# Minibinder design against an anti-sigma factor antagonist

The target is an anti-sigma factor antagonist from the Terrabacteria group.

Target sequence: MKSPVKVPEIALFEPNGYITAANVLEFQEQLTNLVNRSRSITFLVDMSRVEFLDSAGLMALVTAFRLAQSQEKSFNICSISPSVKIIFELTQLDRVLSIFPSRADFDAVITLPQAA

Starting binder sequence: QEEVDLEDFDPDELEKIFSAIADFLRNKDPRKKKKVAKKVKKVRKDPGSSRSGWLVVLKKILEALAKEQ

Backbone model:
């Protein structure tokens, strides 16, 4: 008999390129739909392909975080670039948001035994 | 992940803070970038910059940036 540790269902979003006022409405809509429509209680935004994020993009992330928090859901970010990391540090979002160095680091945390 | 209550923050005020920081970074002056990095490290190491004081820390960073203009 096998009782493997199951990874919780994760709603994953993989944006890319530049997240600015020019395209932030789509970005925010995708994040909001992810949080509202997913059966998952755990969300991950993989930022490995994001090259730049302006204030509109930051507010979209904060908005999605507040939405998830209000629904008692976990909102997580991974793989932020050095340029994005500086912005997160200056805005102190690295102290607010759950940020992982890589997708693998996130996966390792959520696969911790839940007892079987 | 520690739970942070962001509902106490005015979204319009927060976006203005983020925009001011982003505008400062868009200035590609290496001198200003160095000053910003140094000030952030100083503010983050201040014992009074705990999680409960997040908005206060943000406002201190903005004040420091304004002095560099």

All structures and binding effects described here are predicted by computation, not measured in the laboratory.

## 1. Leu58Asp

Leu58Asp, in binder helix 4, weakens predicted binding relative to the starting design, which serves as the reference. The leucine packs against target Thr91, and the candidate has no reliable pose. Aspartate is shorter and charged, so it probably loses that packing and is costly to shield from water. The reference stays.

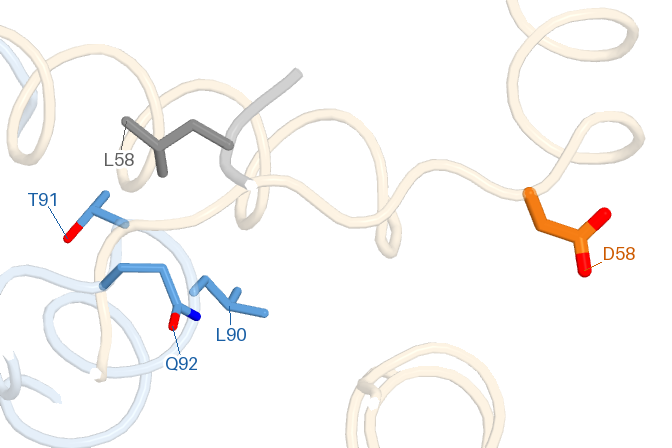
Leu58Asp overlaid on the reference pose near target Leu90, Thr91 and Gln92, with the old side chain gray, the new one orange and target residues blue. These views use one predicted model apiece and draw its polar contacts as dashes; the text counts only contacts that most of the models share.

## 2. Val4Gln, Trp54Phe and Leu58Phe

Together, Val4Gln, Trp54Phe and Leu58Phe are computed to be unfavorable. In the reference, Val4 in the binder's N-terminal loop touches target Val96. On helix 4, Trp54 packs on target Gln92 and hydrogen-bonds to the backbone of Thr91, a residue that binder Leu58 also touches.

Phenylalanine cannot donate that hydrogen bond, which is one possible cost. With the candidate's placement uncertain, no single change can be blamed, and none is kept.

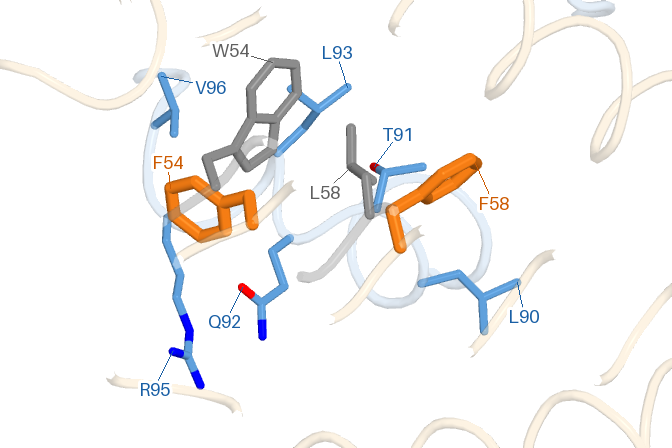
Trp54Phe and Leu58Phe beside target Thr91, Gln92, Leu93 and Val96.

## 3. Arg44Thr

Predicted affinity is lower with Arg44Thr. From binder helix 2, the arginine lies against target Gln92 and forms a salt bridge with Asp94. The threonine candidate does not settle into a clear binding mode, perhaps because a short, neutral side chain cannot reach across this polar patch. Arg44 remains.

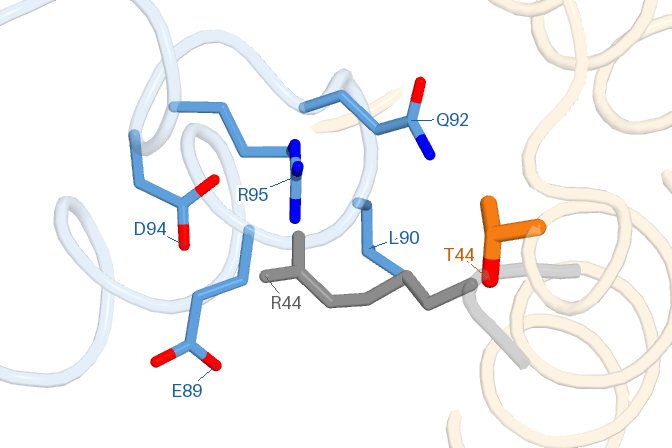
Arg44Thr with target Glu89, Gln92, Asp94 and Arg95.

## 4. Leu6Met

Leu6Met, in the binder's N-terminal loop, is predicted to stabilize the complex. Leucine packs on target Phe65, Arg66 and Val96, whereas methionine retains only the contact with Arg66. The contacts therefore do not explain the gain, although a flexible, unbranched side chain may let the loop sit more comfortably. This candidate becomes the reference.

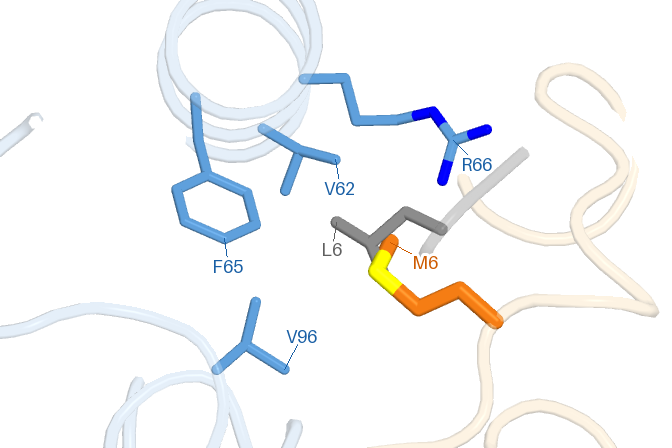
Leu6Met among target Val62, Phe65, Arg66 and Val96.

## 5. Phe18Tyr, Leu25His and Trp54Leu

Predicted binding is much weaker when Phe18Tyr, Leu25His and Trp54Leu are combined. On binder helix 1, Phe18 rests in a largely nonpolar site formed by target Ser55, Leu58, Met59, Val62, Thr91 and Leu93, and Leu25 covers Ile86, Ile87 and Leu90. Binder Trp54 bonds to the Thr91 backbone and now packs on Leu93 and Val96.

The changes bring polar groups to greasy surfaces and remove a hydrogen-bond donor. Any of these could account for the loss of a dependable pose, and the set is dropped.

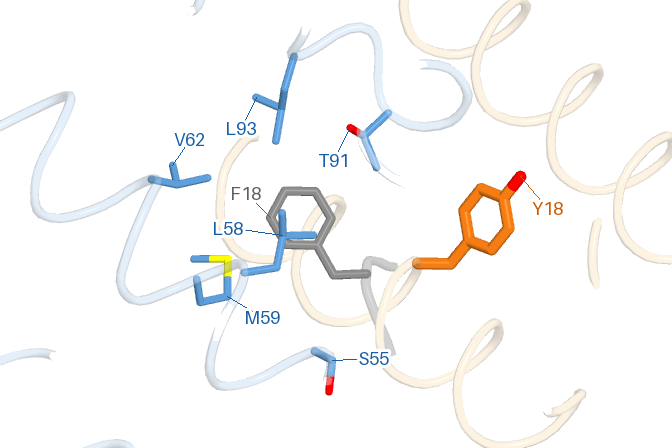
Phe18Tyr surrounded by target Leu58, Met59, Val62, Thr91 and Leu93.

## 6. Arg44Lys

Arg44Lys leaves predicted binding essentially unchanged. In the current reference, the arginine hydrogen-bonds to the backbone of target Glu89, pairs with Asp94 and packs on Gln92 and Arg95. Its own backbone also bonds to Arg95, despite the nearby like charge.

Lysine keeps only the Gln92 packing and the closeness to Arg95, so the salt bridge appears dispensable. Given the threonine result, length or positive charge may matter more than any particular bond. The reference keeps arginine.

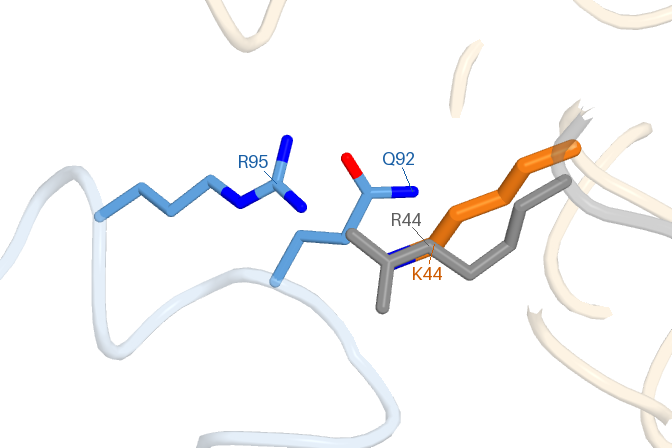
Arg44Lys near target Gln92 and Arg95, with the earlier binder overlaid on the new pose.

## 7. Ile21Val

Ile21Val is predicted to destabilize the complex severely. The isoleucine, on binder helix 1, packs against target Leu90 and Thr91. Valine is only one carbon smaller, yet the candidate cannot be placed with confidence. This suggests that the fit depends on isoleucine's full shape, and Ile21 is retained.

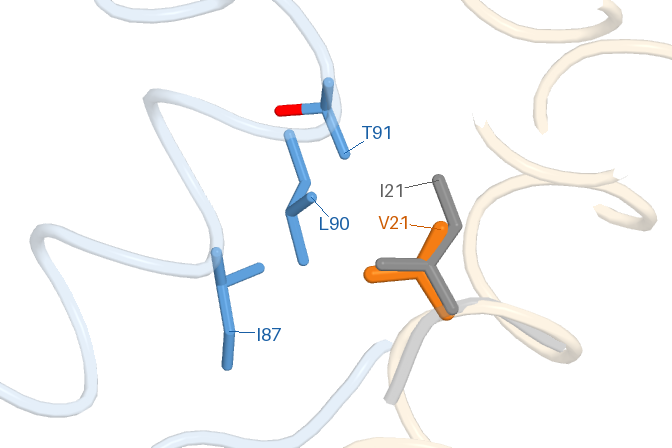
Ile21Val next to target Ile87, Leu90 and Thr91.

## 8. Ile21Ser

With Ile21Ser, predicted binding is reduced. A small, polar serine offers little to replace the binder's packing on target Leu90 and Thr91, and the pose is again uncertain. Both substitutions are consistent with a need for isoleucine's bulk, but the contacts do not explain why serine costs less than valine. The change is discarded.

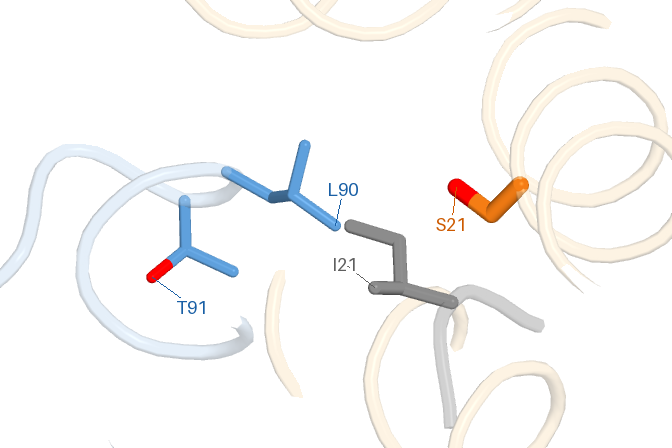
Ile21Ser facing target Leu90 and Thr91.

## 9. Leu25Met, Leu58Trp and Ile61Ala

The combination of Leu25Met, Leu58Trp and Ile61Ala is computed to be highly unfavorable. In the reference, binder Leu25 meets target Ile86, Ile87 and Leu90. On helix 4, binder Leu58 touches target Thr91, while Ile61 touches Leu90 and Gln92.

No trustworthy arrangement emerges for the candidate. Tryptophan may crowd the interface, alanine may leave a gap, and methionine may fit less snugly, but these effects cannot be separated. The reference stands.

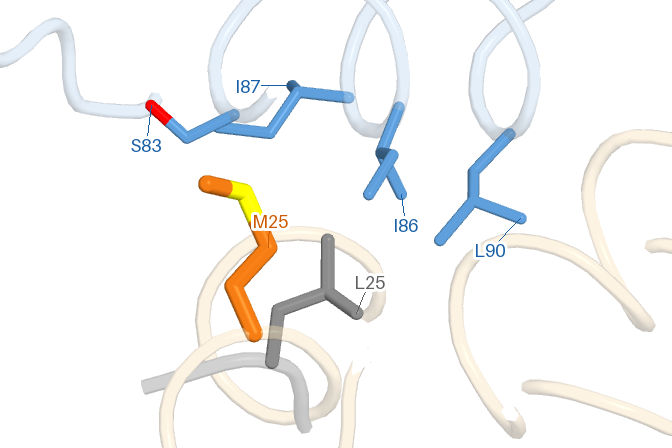
Leu25Met superimposed on the reference pose by target Ile86, Ile87 and Leu90.

## 10. Phe18Asn

Predicted affinity is far lower with Phe18Asn. The binder loses the ring that spans target Leu58, Met59, Val62 and Leu93, and its docking becomes unclear. A small amide would probably leave this site underfilled while burying polar atoms among nonpolar neighbors. Phe18 stays.

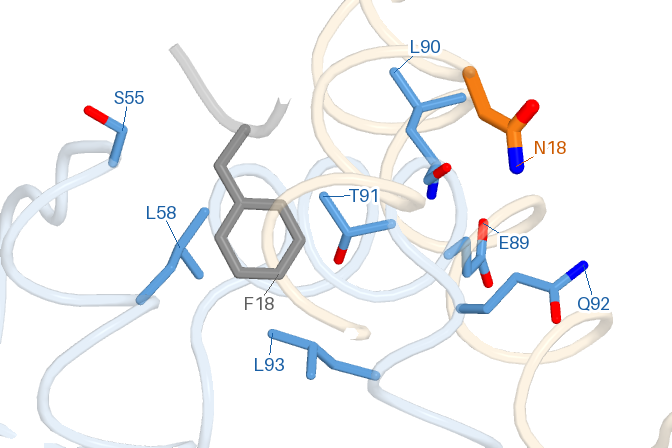
Phe18Asn laid onto the reference pose, with target Ser55, Leu58, Thr91 and Leu93.

## 11. Val36Thr

Val36Thr makes predicted binding much weaker. The valine, on binder helix 2, packs on target Leu90. Threonine has nearly the same shape but carries a hydroxyl in place of a methyl, so polarity is a likelier problem than size. The candidate lacks a well-defined pose, leaving open whether the interface or the binder's own fold suffers. It is set aside.

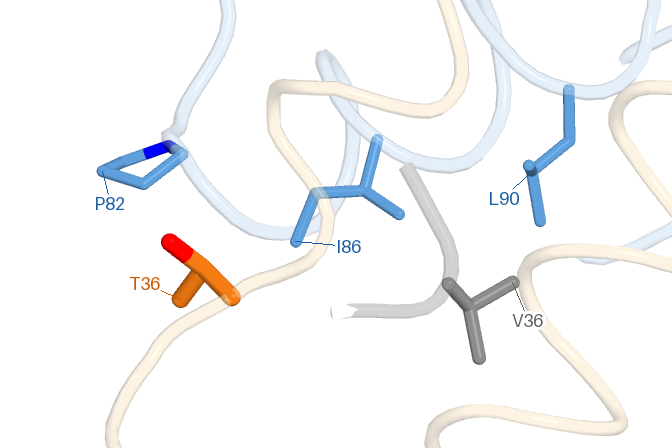
Val36Thr overlaid on the reference pose near target Pro82, Ile86 and Leu90.

## 12. Phe18Leu

Phe18Leu reduces predicted binding, and the reference is kept. The candidate's position on the target is uncertain, but leucine probably cannot cover the site around target Met59, Val62 and Leu93 as broadly as a flat ring does. The loss is smaller than with asparagine, suggesting that nonpolar character helps and that size or shape matters too.

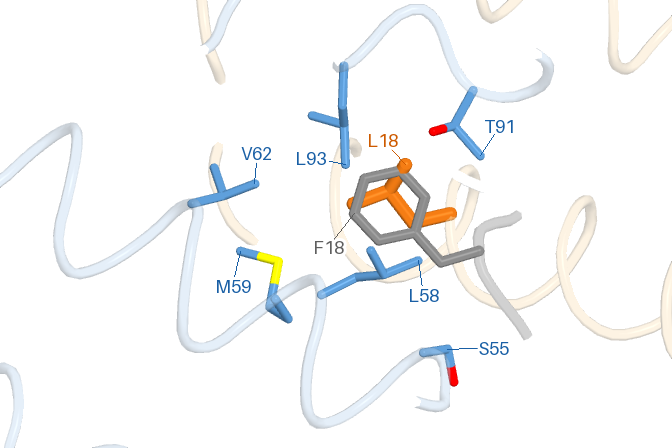
Phe18Leu among target Leu58, Met59, Val62, Thr91 and Leu93.

## 13. Phe9Glu, Lys33Phe and Ala37Leu

Phe9Glu, Lys33Phe and Ala37Leu are together predicted to destabilize the complex strongly. In the reference, Phe9 in the binder's loop packs on target Arg66. On helix 2, Lys33 rests against target Ile86, and Ala37 only grazes Ile86, Glu89 and Leu90.

Glutamate could in principle pair with Arg66, but it gives up the ring's packing surface, and the other changes reshape the face of helix 2. Without a credible pose or single-change candidates, the cause stays open. None is carried forward.

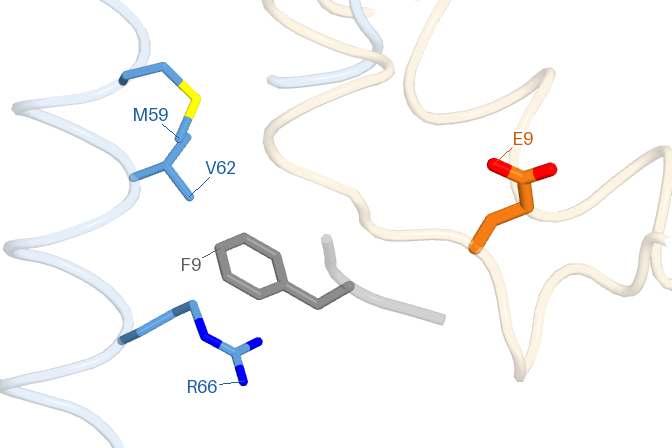
Phe9Glu superimposed on the reference pose beside target Met59, Val62 and Arg66.

## 14. Arg44Asn

Arg44Asn is computed to be unfavorable. The arginine's contacts with target Glu89, Gln92, Asp94 and Arg95 give way to a poorly determined pose. Asparagine can form hydrogen bonds, but like threonine it is short and neutral. Since lysine is tolerated, this binder position seems to prefer a long, positive side chain. Arg44 remains.

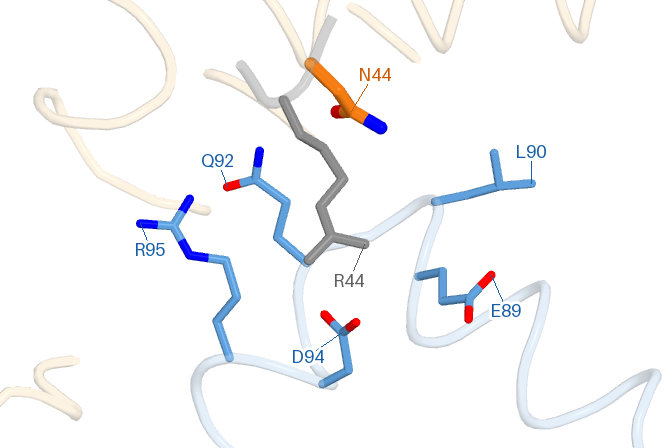
Arg44Asn near target Glu89, Gln92, Asp94 and Arg95.

## 15. Glu3Lys, Ala22Ile and Trp54Tyr

Predicted binding is much stronger with Glu3Lys, Ala22Ile and Trp54Tyr. In the binder's loop, Glu3 has no lasting target contact, whereas Lys3 hydrogen-bonds to the backbones of target Asp94 and Leu97 and packs on Arg95. Other loop residues engage too: Val4 forms a backbone-to-backbone bond with target Arg95, the Glu7 backbone bonds to Arg66, and Asp8 makes a salt bridge with Arg66.

On helix 1, Ala22 just brushes target Ser55, while the larger Ile22 reaches target Phe52, Asp54 and Leu58. On helix 4, Tyr54 preserves tryptophan's bond to the Thr91 backbone and its packing on Leu93 and Val96, and also touches Gln92. Tyrosine has a side-chain donor, which the phenylalanine and leucine tried here lack.

A better-anchored loop and added nonpolar packing plausibly contribute, but no change can be credited alone. All three enter the new reference.

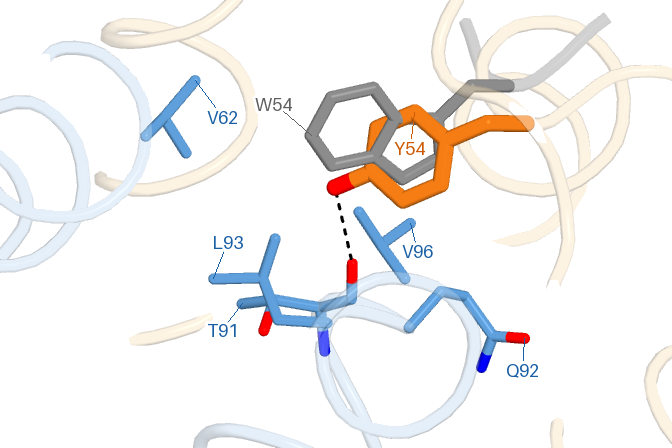
Trp54Tyr with target Thr91, Gln92, Leu93 and Val96.

## 16. Glu2Pro

Predicted affinity is about the same with Glu2Pro. Neither residue makes a persistent target contact from this spot near the binder's N-terminus, which probably explains the tolerance. Elsewhere, binder Ile22 gains packing on target Ile87 and binder Val36 on Leu90, while Arg44 loses a hydrogen bond to Gln92. These shifts bring no clear net benefit, and Glu2 stays.

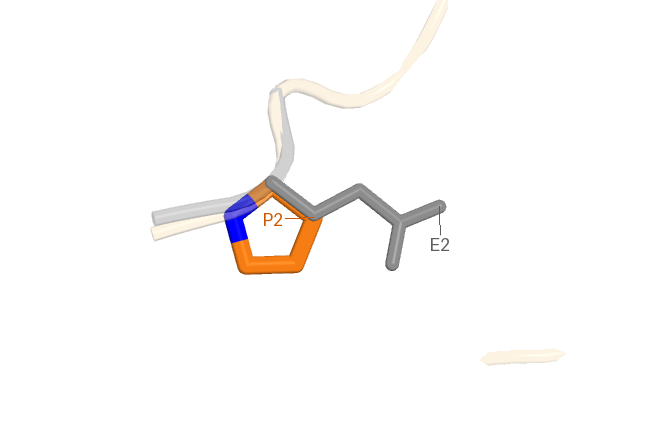
Glu2Pro, with no target residue near enough to be drawn.

## 17. Lys3Asp, Glu7Gln and Glu15Asp

Lys3Asp, Glu7Gln and Glu15Asp together greatly reduce predicted binding, and no convincing pose is found. Unlike Lys3, aspartate cannot donate hydrogen bonds to the backbones of target Asp94 and Leu97, and its charge may repel Asp94. Binder Glu7 bonds to target Arg66 through its backbone, which glutamine could also do.

On helix 1, Glu15 hydrogen-bonds to target Ser55 and packs on Ser55 and Met59, contacts that a shorter aspartate may miss. The individual costs are unknown, and the reference is unchanged.

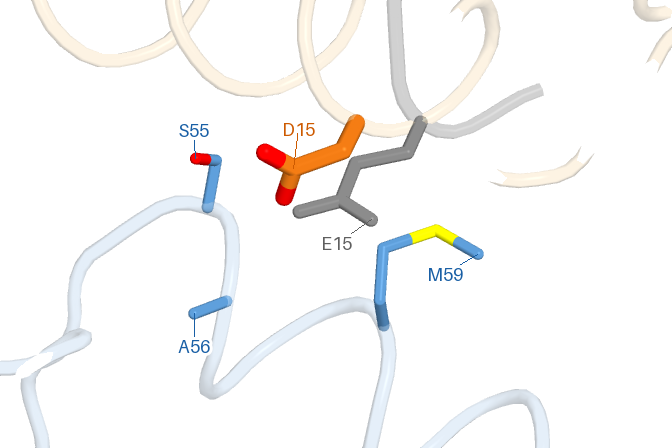
Glu15Asp beside target Ser55, Ala56 and Met59.

## 18. Ala37Tyr

Ala37Tyr improves predicted binding. The alanine on binder helix 2 has no consistent contact in the reference, while tyrosine packs on target Ile86 and Leu90. Its ring probably covers nonpolar surface that a methyl cannot reach. Binder Ile22 also gains contact with target Ile87, though that same contact appears with Glu2Pro without an overall benefit.

The earlier leucine at position 37 came with other changes, so it does not show whether a ring is required. This candidate becomes the reference.

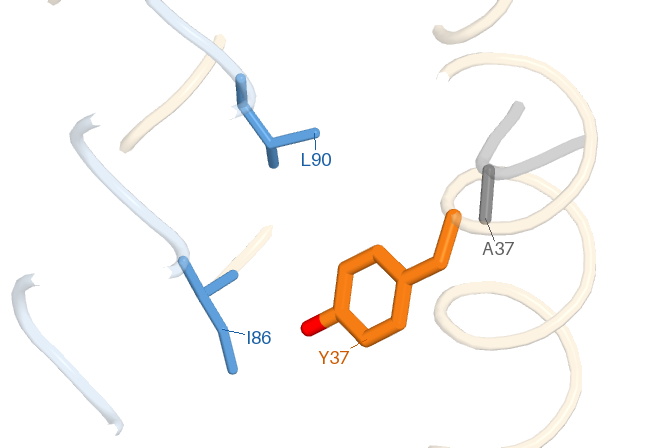
Ala37Tyr with target Ile86 and Leu90.

## The resulting design

The best design overall is candidate 18, which carries Glu3Lys, Leu6Met, Ala22Ile, Ala37Tyr and Trp54Tyr. Its predicted binding is much stronger than that of the starting design, and its interface is modelled with confidence.

Final binder sequence: QEKVDMEDFDPDELEKIFSAIIDFLRNKDPRKKKKVYKKVKKVRKDPGSSRSGYLVVLKKILEALAKEQ

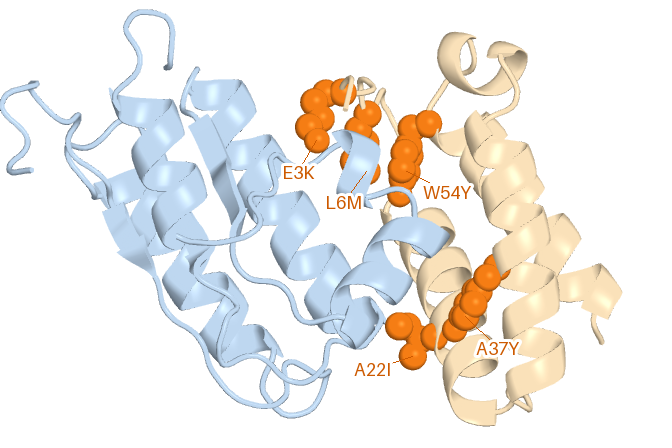
The whole final complex, with the target pale blue, the binder pale orange and side chains that differ from the start shown as orange spheres.

## What the predictions favor

The predictions favor close nonpolar packing at the center of the interface. Binder Phe18 fills the site lined by target Leu58, Met59, Val62 and Leu93, with Ile22 alongside. Binder Ile21, Leu25, Tyr37 and Val40 gather around target Leu90 and its neighbors. Position 18 does best with phenylalanine, 21 with isoleucine, 36 with valine and 58 with leucine, while 37 benefits from tyrosine's larger surface.

Around this core, the favored design has a long, positive side chain at binder position 44, near target Gln92, and an aromatic donor at 54 for the Thr91 backbone. Its N-terminal loop holds the target's Asp94 to Leu97 stretch through Lys3, Val4 and Met6, and target Arg66 through Met6 to Phe9. Support for Lys3, Ile22 and Tyr54 comes from their combination.

The changes to avoid are smaller side chains at binder positions 18 and 21, a hydroxyl at 36, a negative charge at 58 and short, neutral residues at 44. Even conservative swaps in the packed center can carry a large predicted cost, whereas the gains involve the flanking loop and positions with room to reach more of the target.